The target was Rubrerythrin diiron-binding domain-containing protein.

Target sequence: MTVNESKFIIQKLIKYSMEELEMAEHYQKMMAHMEDSSAFSKFKEFANQELAHHEYDFSMAMSMAQKLKDENEIADVDEFINGIYKQNQTHWKEKIVWKIANAKPKTSR

Starting nanobody (VHH), numbered sequentially along the chain: EVQLVESGGGLVQAGESLRLSCAASGSLSSMVYQGWYRQPPGKQREGVAAIGRLGLAFYAESVKGRFAISKANAKNTVYLQMNSLRPEDTAVYYCKVQLTSSDYWGQGTQVTVSS

A model of the two together, with the target as the first chain:
């Protein structure tokens, strides 16, 4: 695989991983609006599925990025890899994970 | 069905360390995260640390830099290394396994940090 082919695939995996994280946050926010316990549980399930997909795509992107760096010692590759590492949204991920864990169905009277 | 075995709690002095372990077994193919929550005296349960199936780790802000979560991939066992313990870390610590559609909680282990 060429350097440019690797960069393209890594960028796609990062893009997919961020879209999955956004969807996880979307489902997590919907949980707070659910009075029905079945609907609450389904949105929690969807949020967790998106988090699992995110972890896979992000981890694969990081694995490929490390391989690209290990096999190529040129400034262009180093700059690309540093840009990829800066896209790690750790605080955003932690917020979603903790909000899912602490969520309760909407209380009705 | 998932079974959890917790160990490692106890009484320590401030500044000391403890290591908690949580071994999970059973139907774990849909596991997303395994981690630790704690309930301080008179307070609500709060998240401490979690680790994903592929090793991505997350921490509560209050424990970053002091606690470290790790896992033994082949055994579905998660460890929480708790360094530089403070009296405010006193709590019942619960292991949790999060599957896509359900979650399972351990029985809890007491950690007490005296000043």
């Amino acid at each position: 695989m060429t350097v440019n082919e690797s960069k393209f695939i890594i960028q796609k995996l990062i893009k997919y991983s961020m879209e999955e994280l956004e969807m996880a946050e979307h489902y997590q926010k919907m949980m707070a609006h659910m009075e029905d316990s079945s609907a609450f549980s389904k949105f929690k399930e969807f949020a967790n599925q998106e988090l699992a997909h995110h972890e896979y795509d992000f981890s694969m992107a990081m694995s490929m990025a490390q391989k690209l760096k290990d096999e190529n010692e040129i400034a262009d590759v180093d700059e690309f890899i540093n840009g990829i590492y800066k896209q790690n949204q750790t605080h955003w991920k932690e917020k979603i994970v903790w909000k899912i864990a602490n969520a309760k169905p909407k209380t009705s009277r | 069905e998932v079974q959890l075995v917790e160990s490692g709690g106890g009484l320590v002095q401030a500044g000391e360390s403890l290591r908690l372990s949580c071994a999970a077994s059973g139907s774990l193919s849909s596991m997303v995260y395994q981690g630790w929550y704690r309930q301080p005296p008179g307070k609500q349960r709060e998240g401490v640390a979690a680790i994903g199936r592929l090793g991505l780790a997350f921490y509560a802000e209050s424990v970053k830099g002091r606690f470290a979560i790790s896992k033994a991939n082949a055994k579905n066992t998660v460890y929480l290394q708790m360094n530089s313990l403070r009296p405010e870390d006193t709590a019942v610590y619960y292991c949790k396994v999060q599957l896509t559609s359900s979650d399972y909680w351990g029985q809890g282990t007491q950690v007490t940090v005296s000043s």

All structures and binding outcomes described here were predicted by computation rather than measured.

## Design 1: L56S

The binder's Leu56, in CDR2, packed against the target's Glu55 and hydrogen-bonded to it through the backbone. L56S was predicted to be harmless but no improvement, so the starting nanobody remained the current lead.

Ser56 hydrogen-bonded to Glu55, as did the binder's Tyr33, and the binder's Val32 settled against the target's Leu51 and Ala52. However, the binder's Arg53 and Leu54 lost their backbone bonds to Glu55. The gains and losses may have roughly cancelled.

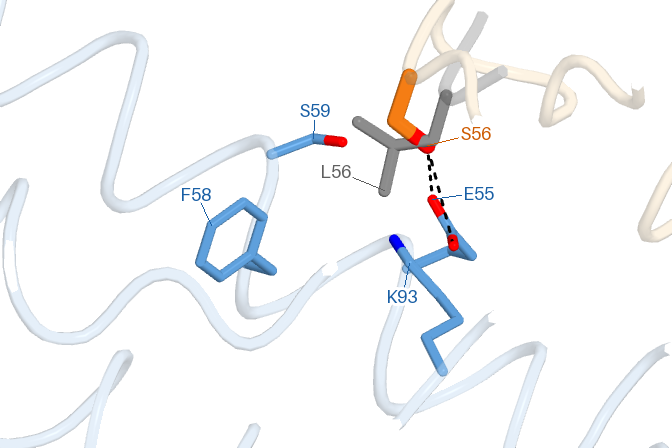
L56S near the target's Glu55, Phe58, Ser59 and Lys93, with the old side chain in gray, the new one in orange and target residues in blue. Each close-up shows one of several predicted models, with close polar atoms joined by dashes; the text goes by what most predictions agree on, which may be fewer bonds.

## Design 2: F58M

Further along CDR2, the binder's Phe58 lay against the target's Lys93 and Glu94. Changing it to methionine was predicted to stabilize the complex greatly, and this design became the current lead.

Met58 kept those contacts and also reached the target's Val97, while the binder's Val32 gained packing on the target's Ala52. Lysine and glutamate have hydrocarbon stems beneath their charged tips. A flexible, nonpolar methionine probably followed those stems to Val97 more easily than a rigid ring could.

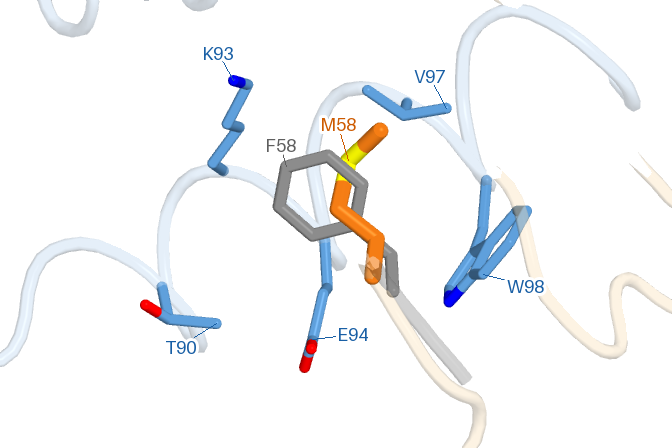
F58M beside the target's Thr90, Lys93, Glu94, Val97 and Trp98.

## Design 3: S101N

S101N enlarged a CDR3 serine that rested against the target's Glu45. The design was inferior to the current lead by the score and was set aside.

Asn101 still touched Glu45 and gained no new partner. The contacts did not explain the decline, although the bulkier amide may have been harder to accommodate.

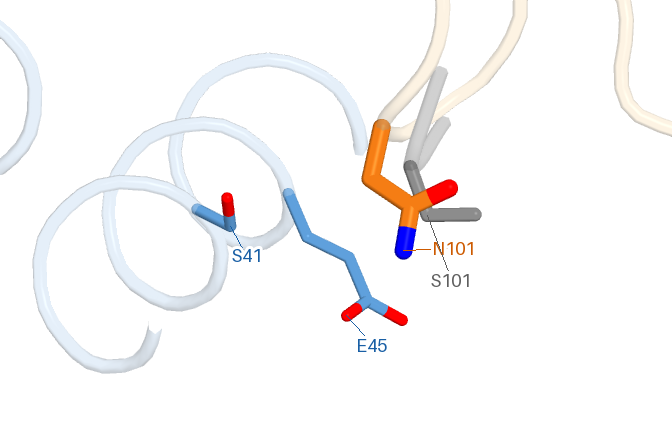
S101N with the target's Ser41 and Glu45.

## Design 4: M58N

The binder's Met58, which spanned the target's Lys93, Glu94 and Val97, was changed to asparagine. The prediction was that this would be very harmful, and the current lead stayed.

No reliable bound arrangement emerged, so new contacts could not be assigned. Asparagine is shorter and more polar than either methionine or phenylalanine, which suggested that this position needed nonpolar reach.

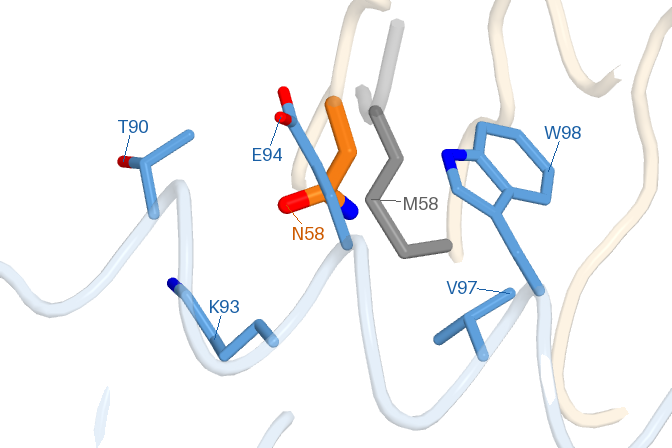
M58N with the target's Thr90, Lys93, Glu94, Val97 and Trp98.

## Design 5: D103F

In CDR3, the binder's Asp103 formed a salt bridge with the target's Lys44. D103F was predicted to destabilize the complex severely and was not kept.

The variant could not be placed on the target with confidence. Phenylalanine has no charge to offer a lysine, so the lost charge pair was a likely cause, perhaps compounded by the bulk of the ring.

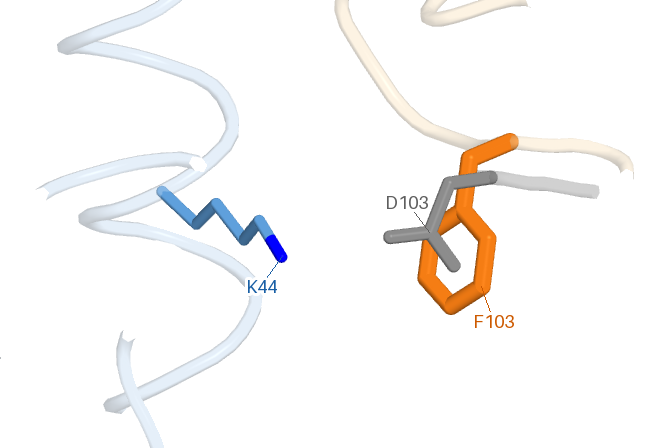
D103F next to the target's Lys44.

## Design 6: L99N

L99N altered a CDR3 leucine that only grazed the target's Asn48. By the score, it was far inferior to the current lead, which was retained.

Its binding position was too uncertain to interpret. So slight an original contact could hardly explain the loss. Leucine may instead have supported the shape of the loop in a way that a shorter, polar side chain could not.

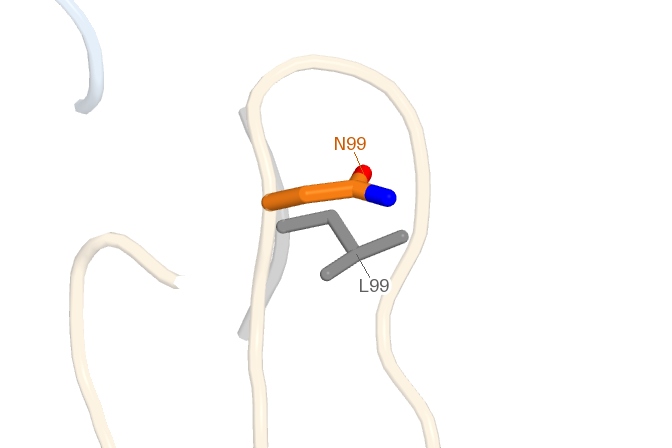
L99N laid onto the earlier design's pose, with no target residue close enough to be drawn.

## Design 7: G52H

The binder's Gly52, in CDR2, made only marginal contact with the target's Glu55. Histidine in its place was predicted to be highly harmful, and the change was dropped.

The model found no convincing way to dock this variant. Glycine takes up minimal room and permits unusual backbone angles, so a ring here may have crowded the interface or distorted the loop that held Glu55.

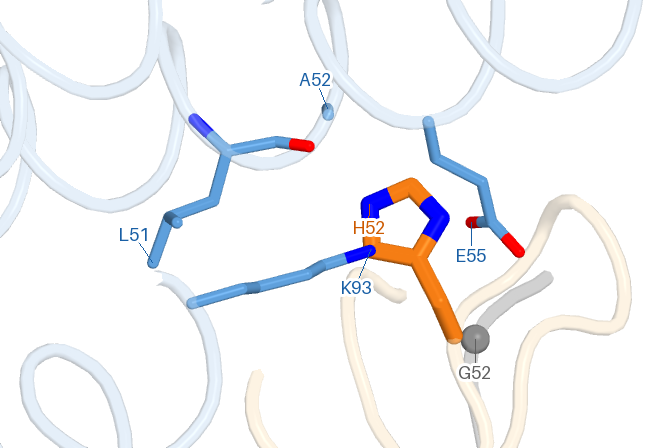
G52H laid onto the earlier design's pose, near the target's Leu51, Ala52, Glu55 and Lys93.

## Design 8: L99S

Serine was next tried in place of the binder's Leu99, with its faint contact to the target's Asn48. This change was predicted to destabilize the complex, leaving the current lead in place.

The Ser99 backbone and the binder's Gln98 both hydrogen-bonded to Asn48, and the binder's Val32 and Leu54 picked up packing. Yet the binder's Gly55 and Leu56 lost their backbone bonds to the target's Glu55, and Ser101 left the target's Glu45. A short, polar residue in CDR3 may have shifted the whole nanobody, costing more than it gained.

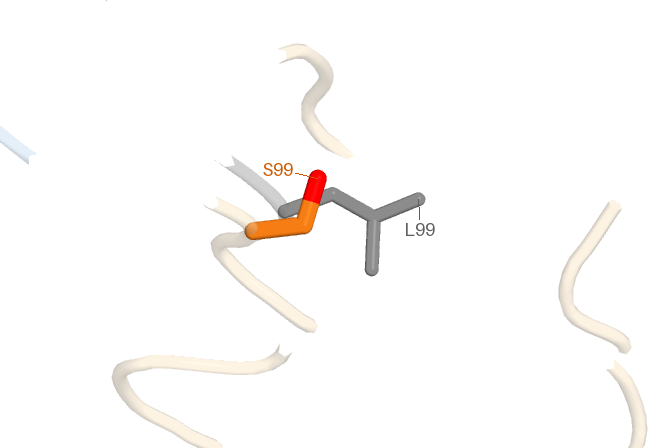
L99S, with no target residue near enough to be drawn.

## Design 9: S101R

S101R put a positive charge where the binder's Ser101 touched the target's Glu45. A large destabilization was predicted, and serine was kept.

Arg101 packed on Glu45 and formed a salt bridge with it, so the contacts alone did not account for the result. Together with asparagine, it suggested that this position disfavored larger side chains. A salt bridge does not necessarily repay the cost of immobilizing an arginine and stripping water from it.

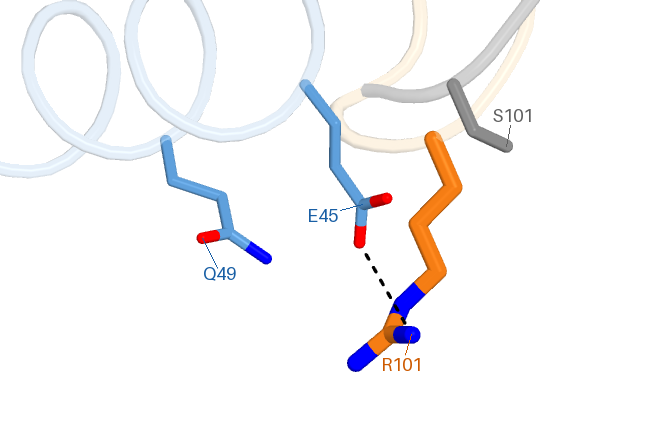
S101R beside the target's Glu45 and Gln49.

## Design 10: L99R

The binder's Leu99, at the fringe of the target's Asn48, was changed to arginine. This was predicted to be harmless, with no clear benefit, and the current lead was unchanged.

Arg99 likewise only brushed Asn48. Since leucine and arginine were tolerated while asparagine and serine were not, a substantial hydrocarbon portion may have mattered here, possibly for supporting CDR3.

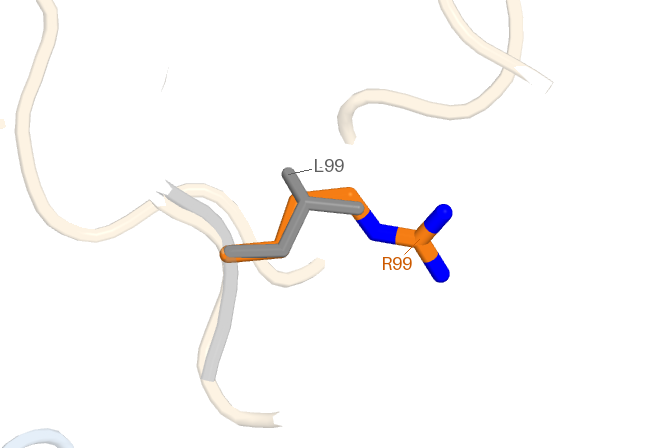
L99R, with no target residue within drawing range.

## Design 11: T100I

The binder's Thr100, in CDR3, packed against the target's Gln49. T100I was superior by the score and joined F58M in the new current lead.

Ile100 touched both Gln49 and the target's Glu45, while the binder's Ser101 gave up its Glu45 contact. Isoleucine keeps the branched shape of threonine but is larger and nonpolar, so it probably covered the hydrocarbon parts of these helix residues more effectively.

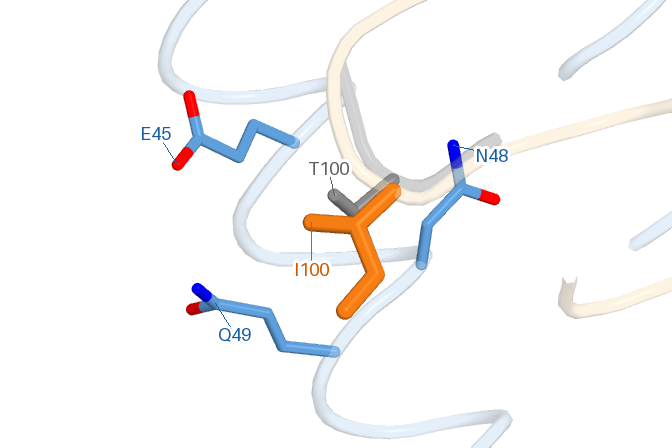
T100I with the target's Glu45, Asn48 and Gln49.

## Design 12: D103E

D103E lengthened the binder's acidic side chain that paired with the target's Lys44. The design was about level with the current lead by the score and was not adopted.

Glu103 preserved the salt bridge. Elsewhere, the binder's Met58 lost contact with the target's Lys93 and the binder's Tyr59 lost its backbone bond to the target's Glu94, but a repulsive approach between the binder's Glu61 and Glu94 also disappeared. Set beside D103F, this implied that negative charge mattered more than exact length.

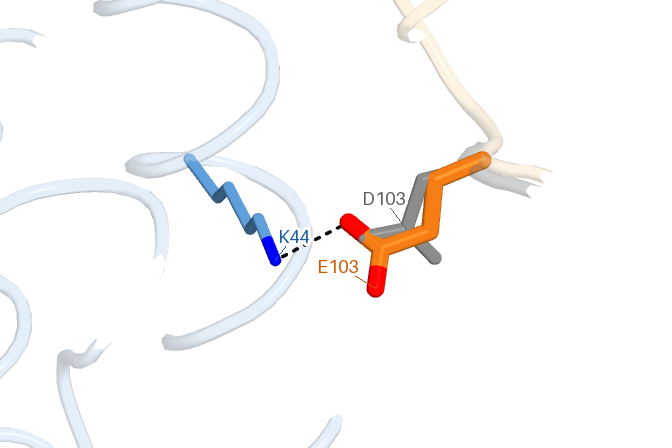
D103E next to the target's Lys44.

## Design 13: Y33V

In CDR1, the binder's Tyr33 leaned on the target's Val97. Shortening it to valine was predicted to do major harm to the complex, so tyrosine stayed.

No trustworthy bound structure was obtained. Valine is hydrophobic but has much less reach than an aromatic ring, and it probably left a gap against the target.

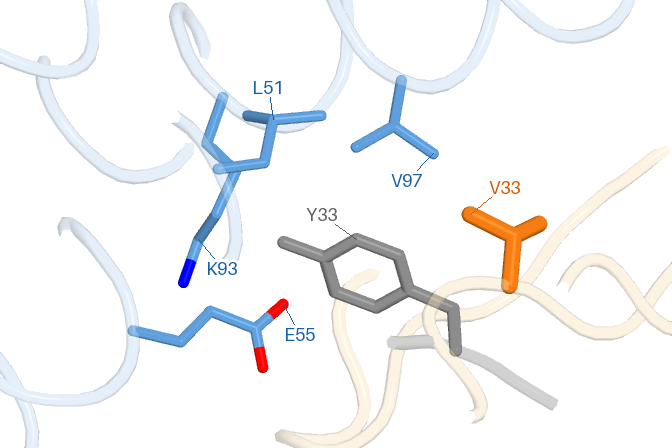
Y33V among the target's Leu51, Glu55, Lys93 and Val97.

## Design 14: G52R

G52R placed arginine at the CDR2 glycine that lay just within reach of the target's Glu55. It was far inferior by the score and was discarded.

As with histidine, the docking was unreliable. Even a charge complementary to Glu55 did not compensate, supporting the inference that this position needed the small size or backbone freedom of glycine.

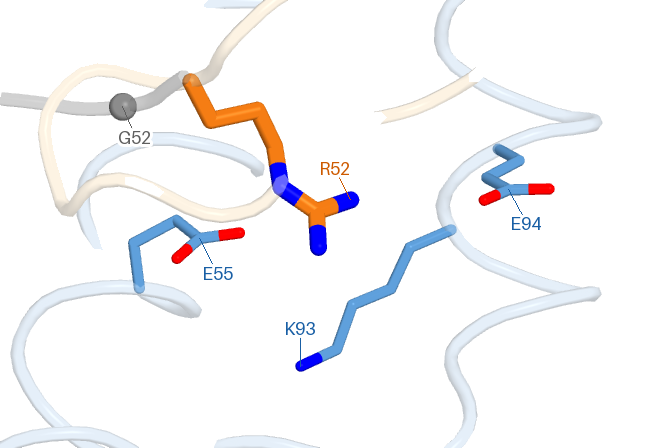
G52R near the target's Glu55, Lys93 and Glu94.

## Design 15: R53K

The binder's Arg53, in CDR2, hydrogen-bonded to the target's Glu55 through its backbone. The change to lysine was predicted to be neutral, and the current lead kept arginine.

Lys53 made the same backbone bond, although a hydrogen bond between the binder's Glu61 and the target's His91 was lost. A main-chain interaction can survive a side-chain swap, which probably explained the tolerance for another long, positive residue.

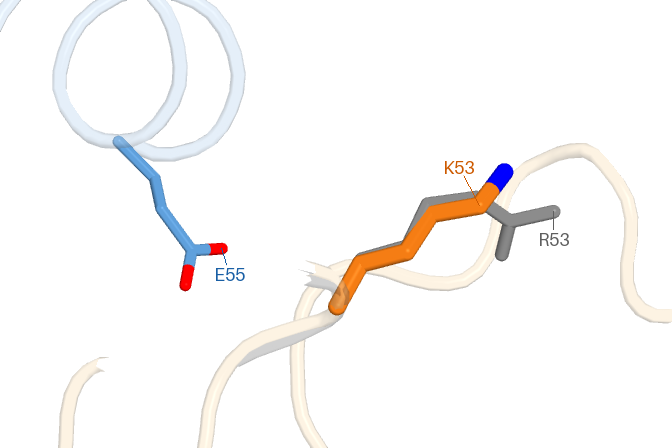
R53K with the target's Glu55.

## Design 16: A50L

A50L enlarged the CDR2 alanine that sat against the target's Trp98. The complex was predicted to be strongly destabilized, and the change was not carried forward.

Leu50 still touched Trp98, but the binder's framework residue Tyr37 lost its packing on the target's Trp98 and Ala101, instead hydrogen-bonding to Asn102 and the Ala101 backbone. The binder's Val32 moved from the target's Ala52 to Asn48. The extra bulk probably pushed apart a snug hydrophobic patch.

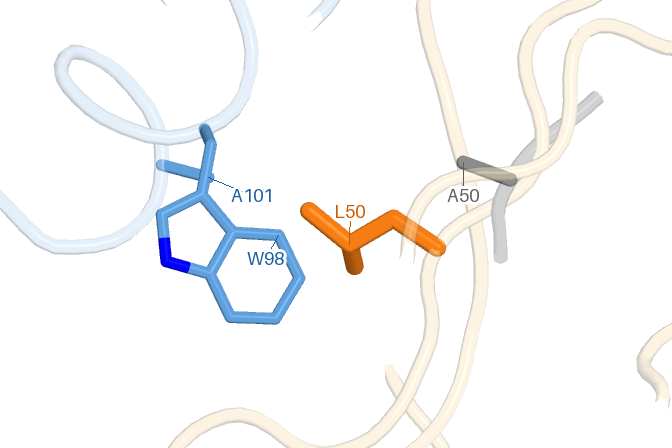
A50L against the target's Trp98 and Ala101.

## Design 17: L54S

The binder's Leu54, in CDR2, packed on the target's Glu55 and Tyr56 and made a backbone hydrogen bond to Glu55. L54S was predicted to be helpful, and it entered the current lead alongside F58M and T100I.

Ser54 kept the backbone bond and added a side-chain hydrogen bond to Glu55. The binder's Tyr33 also bonded to Glu55, and both Tyr33 and Arg53 packed against it, while the binder's Gly55 and Leu56 let go. A small hydroxyl donor seemed to suit this carboxylate better than leucine did, although the surrounding rearrangement may have contributed.

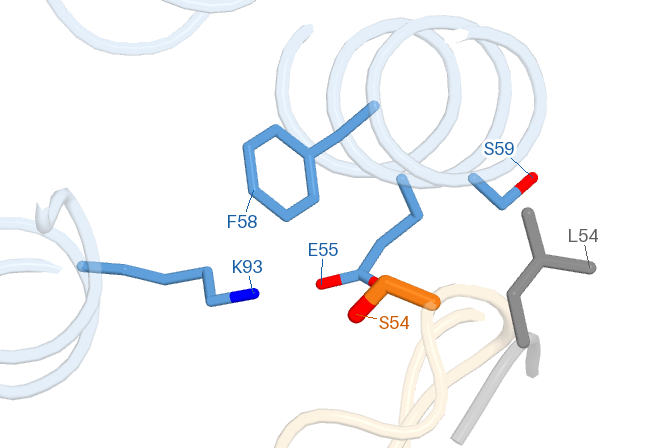
L54S, with the old binder laid onto the new pose, near the target's Glu55, Phe58, Ser59 and Lys93.

## Design 18: I100T

In the current lead, the binder's Ile100 packed on the target's Gln49 and Ala52 and made a backbone hydrogen bond to Asn48. I100T, which restored the original threonine, was inferior by the score, so isoleucine remained.

Thr100 retained only the Gln49 contact. The predicted advantage of isoleucine thus held both with and without L54S, probably because it covered more of the helix.

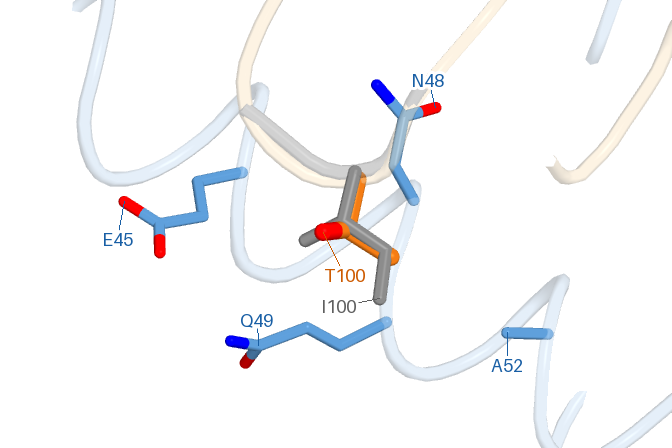
I100T with the target's Glu45, Asn48, Gln49 and Ala52.

## What the target favored

The best design overall was L54S+F58M+T100I, which had a confidently modelled interface and was far superior to the starting nanobody by the score.

Final sequence: EVQLVESGGGLVQAGESLRLSCAASGSLSSMVYQGWYRQPPGKQREGVAAIGRSGLAMYAESVKGRFAISKANAKNTVYLQMNSLRPEDTAVYYCKVQLISSDYWGQGTQVTVSS

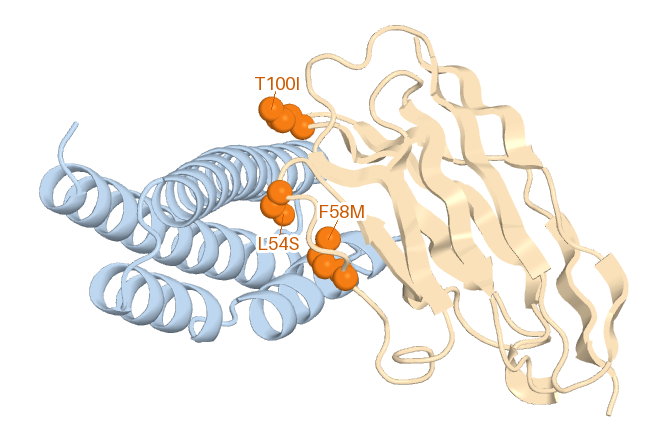
The whole final complex, with the target in pale blue, the binder in pale orange and side chains that differ from the start as orange spheres.

The predictions favored closely fitted nonpolar packing on the target's helices. Methionine at binder position 58 covered the target's Lys93, Glu94 and Val97, and isoleucine at 100 covered its Gln49 and Ala52. The large ring of the binder's Tyr33 met the target's Leu51 and Val97, while the binder's small Ala50 and aromatic Tyr37 shared the target's Trp98.

They also favored partners for the target's charged residues. Glu55 accepted hydrogen bonds from the binder's Ser54, Tyr33 and CDR2 backbone, and Lys44 called for either aspartate or glutamate at binder position 103. The binder's Tyr59 backbone and Lys64 engaged the target's Glu94, and its Gln98 and CDR3 backbone engaged Asn48, although Tyr59, Lys64 and Gln98 were never varied.

On the binder, the predictions argued against larger side chains at 50, 52 and 101, short polar ones at 58 and 99, shrinking Tyr33, and replacing the acid at 103 with a nonpolar ring. They favored new hydrogen bonds and salt bridges only where the surrounding fit could accommodate them.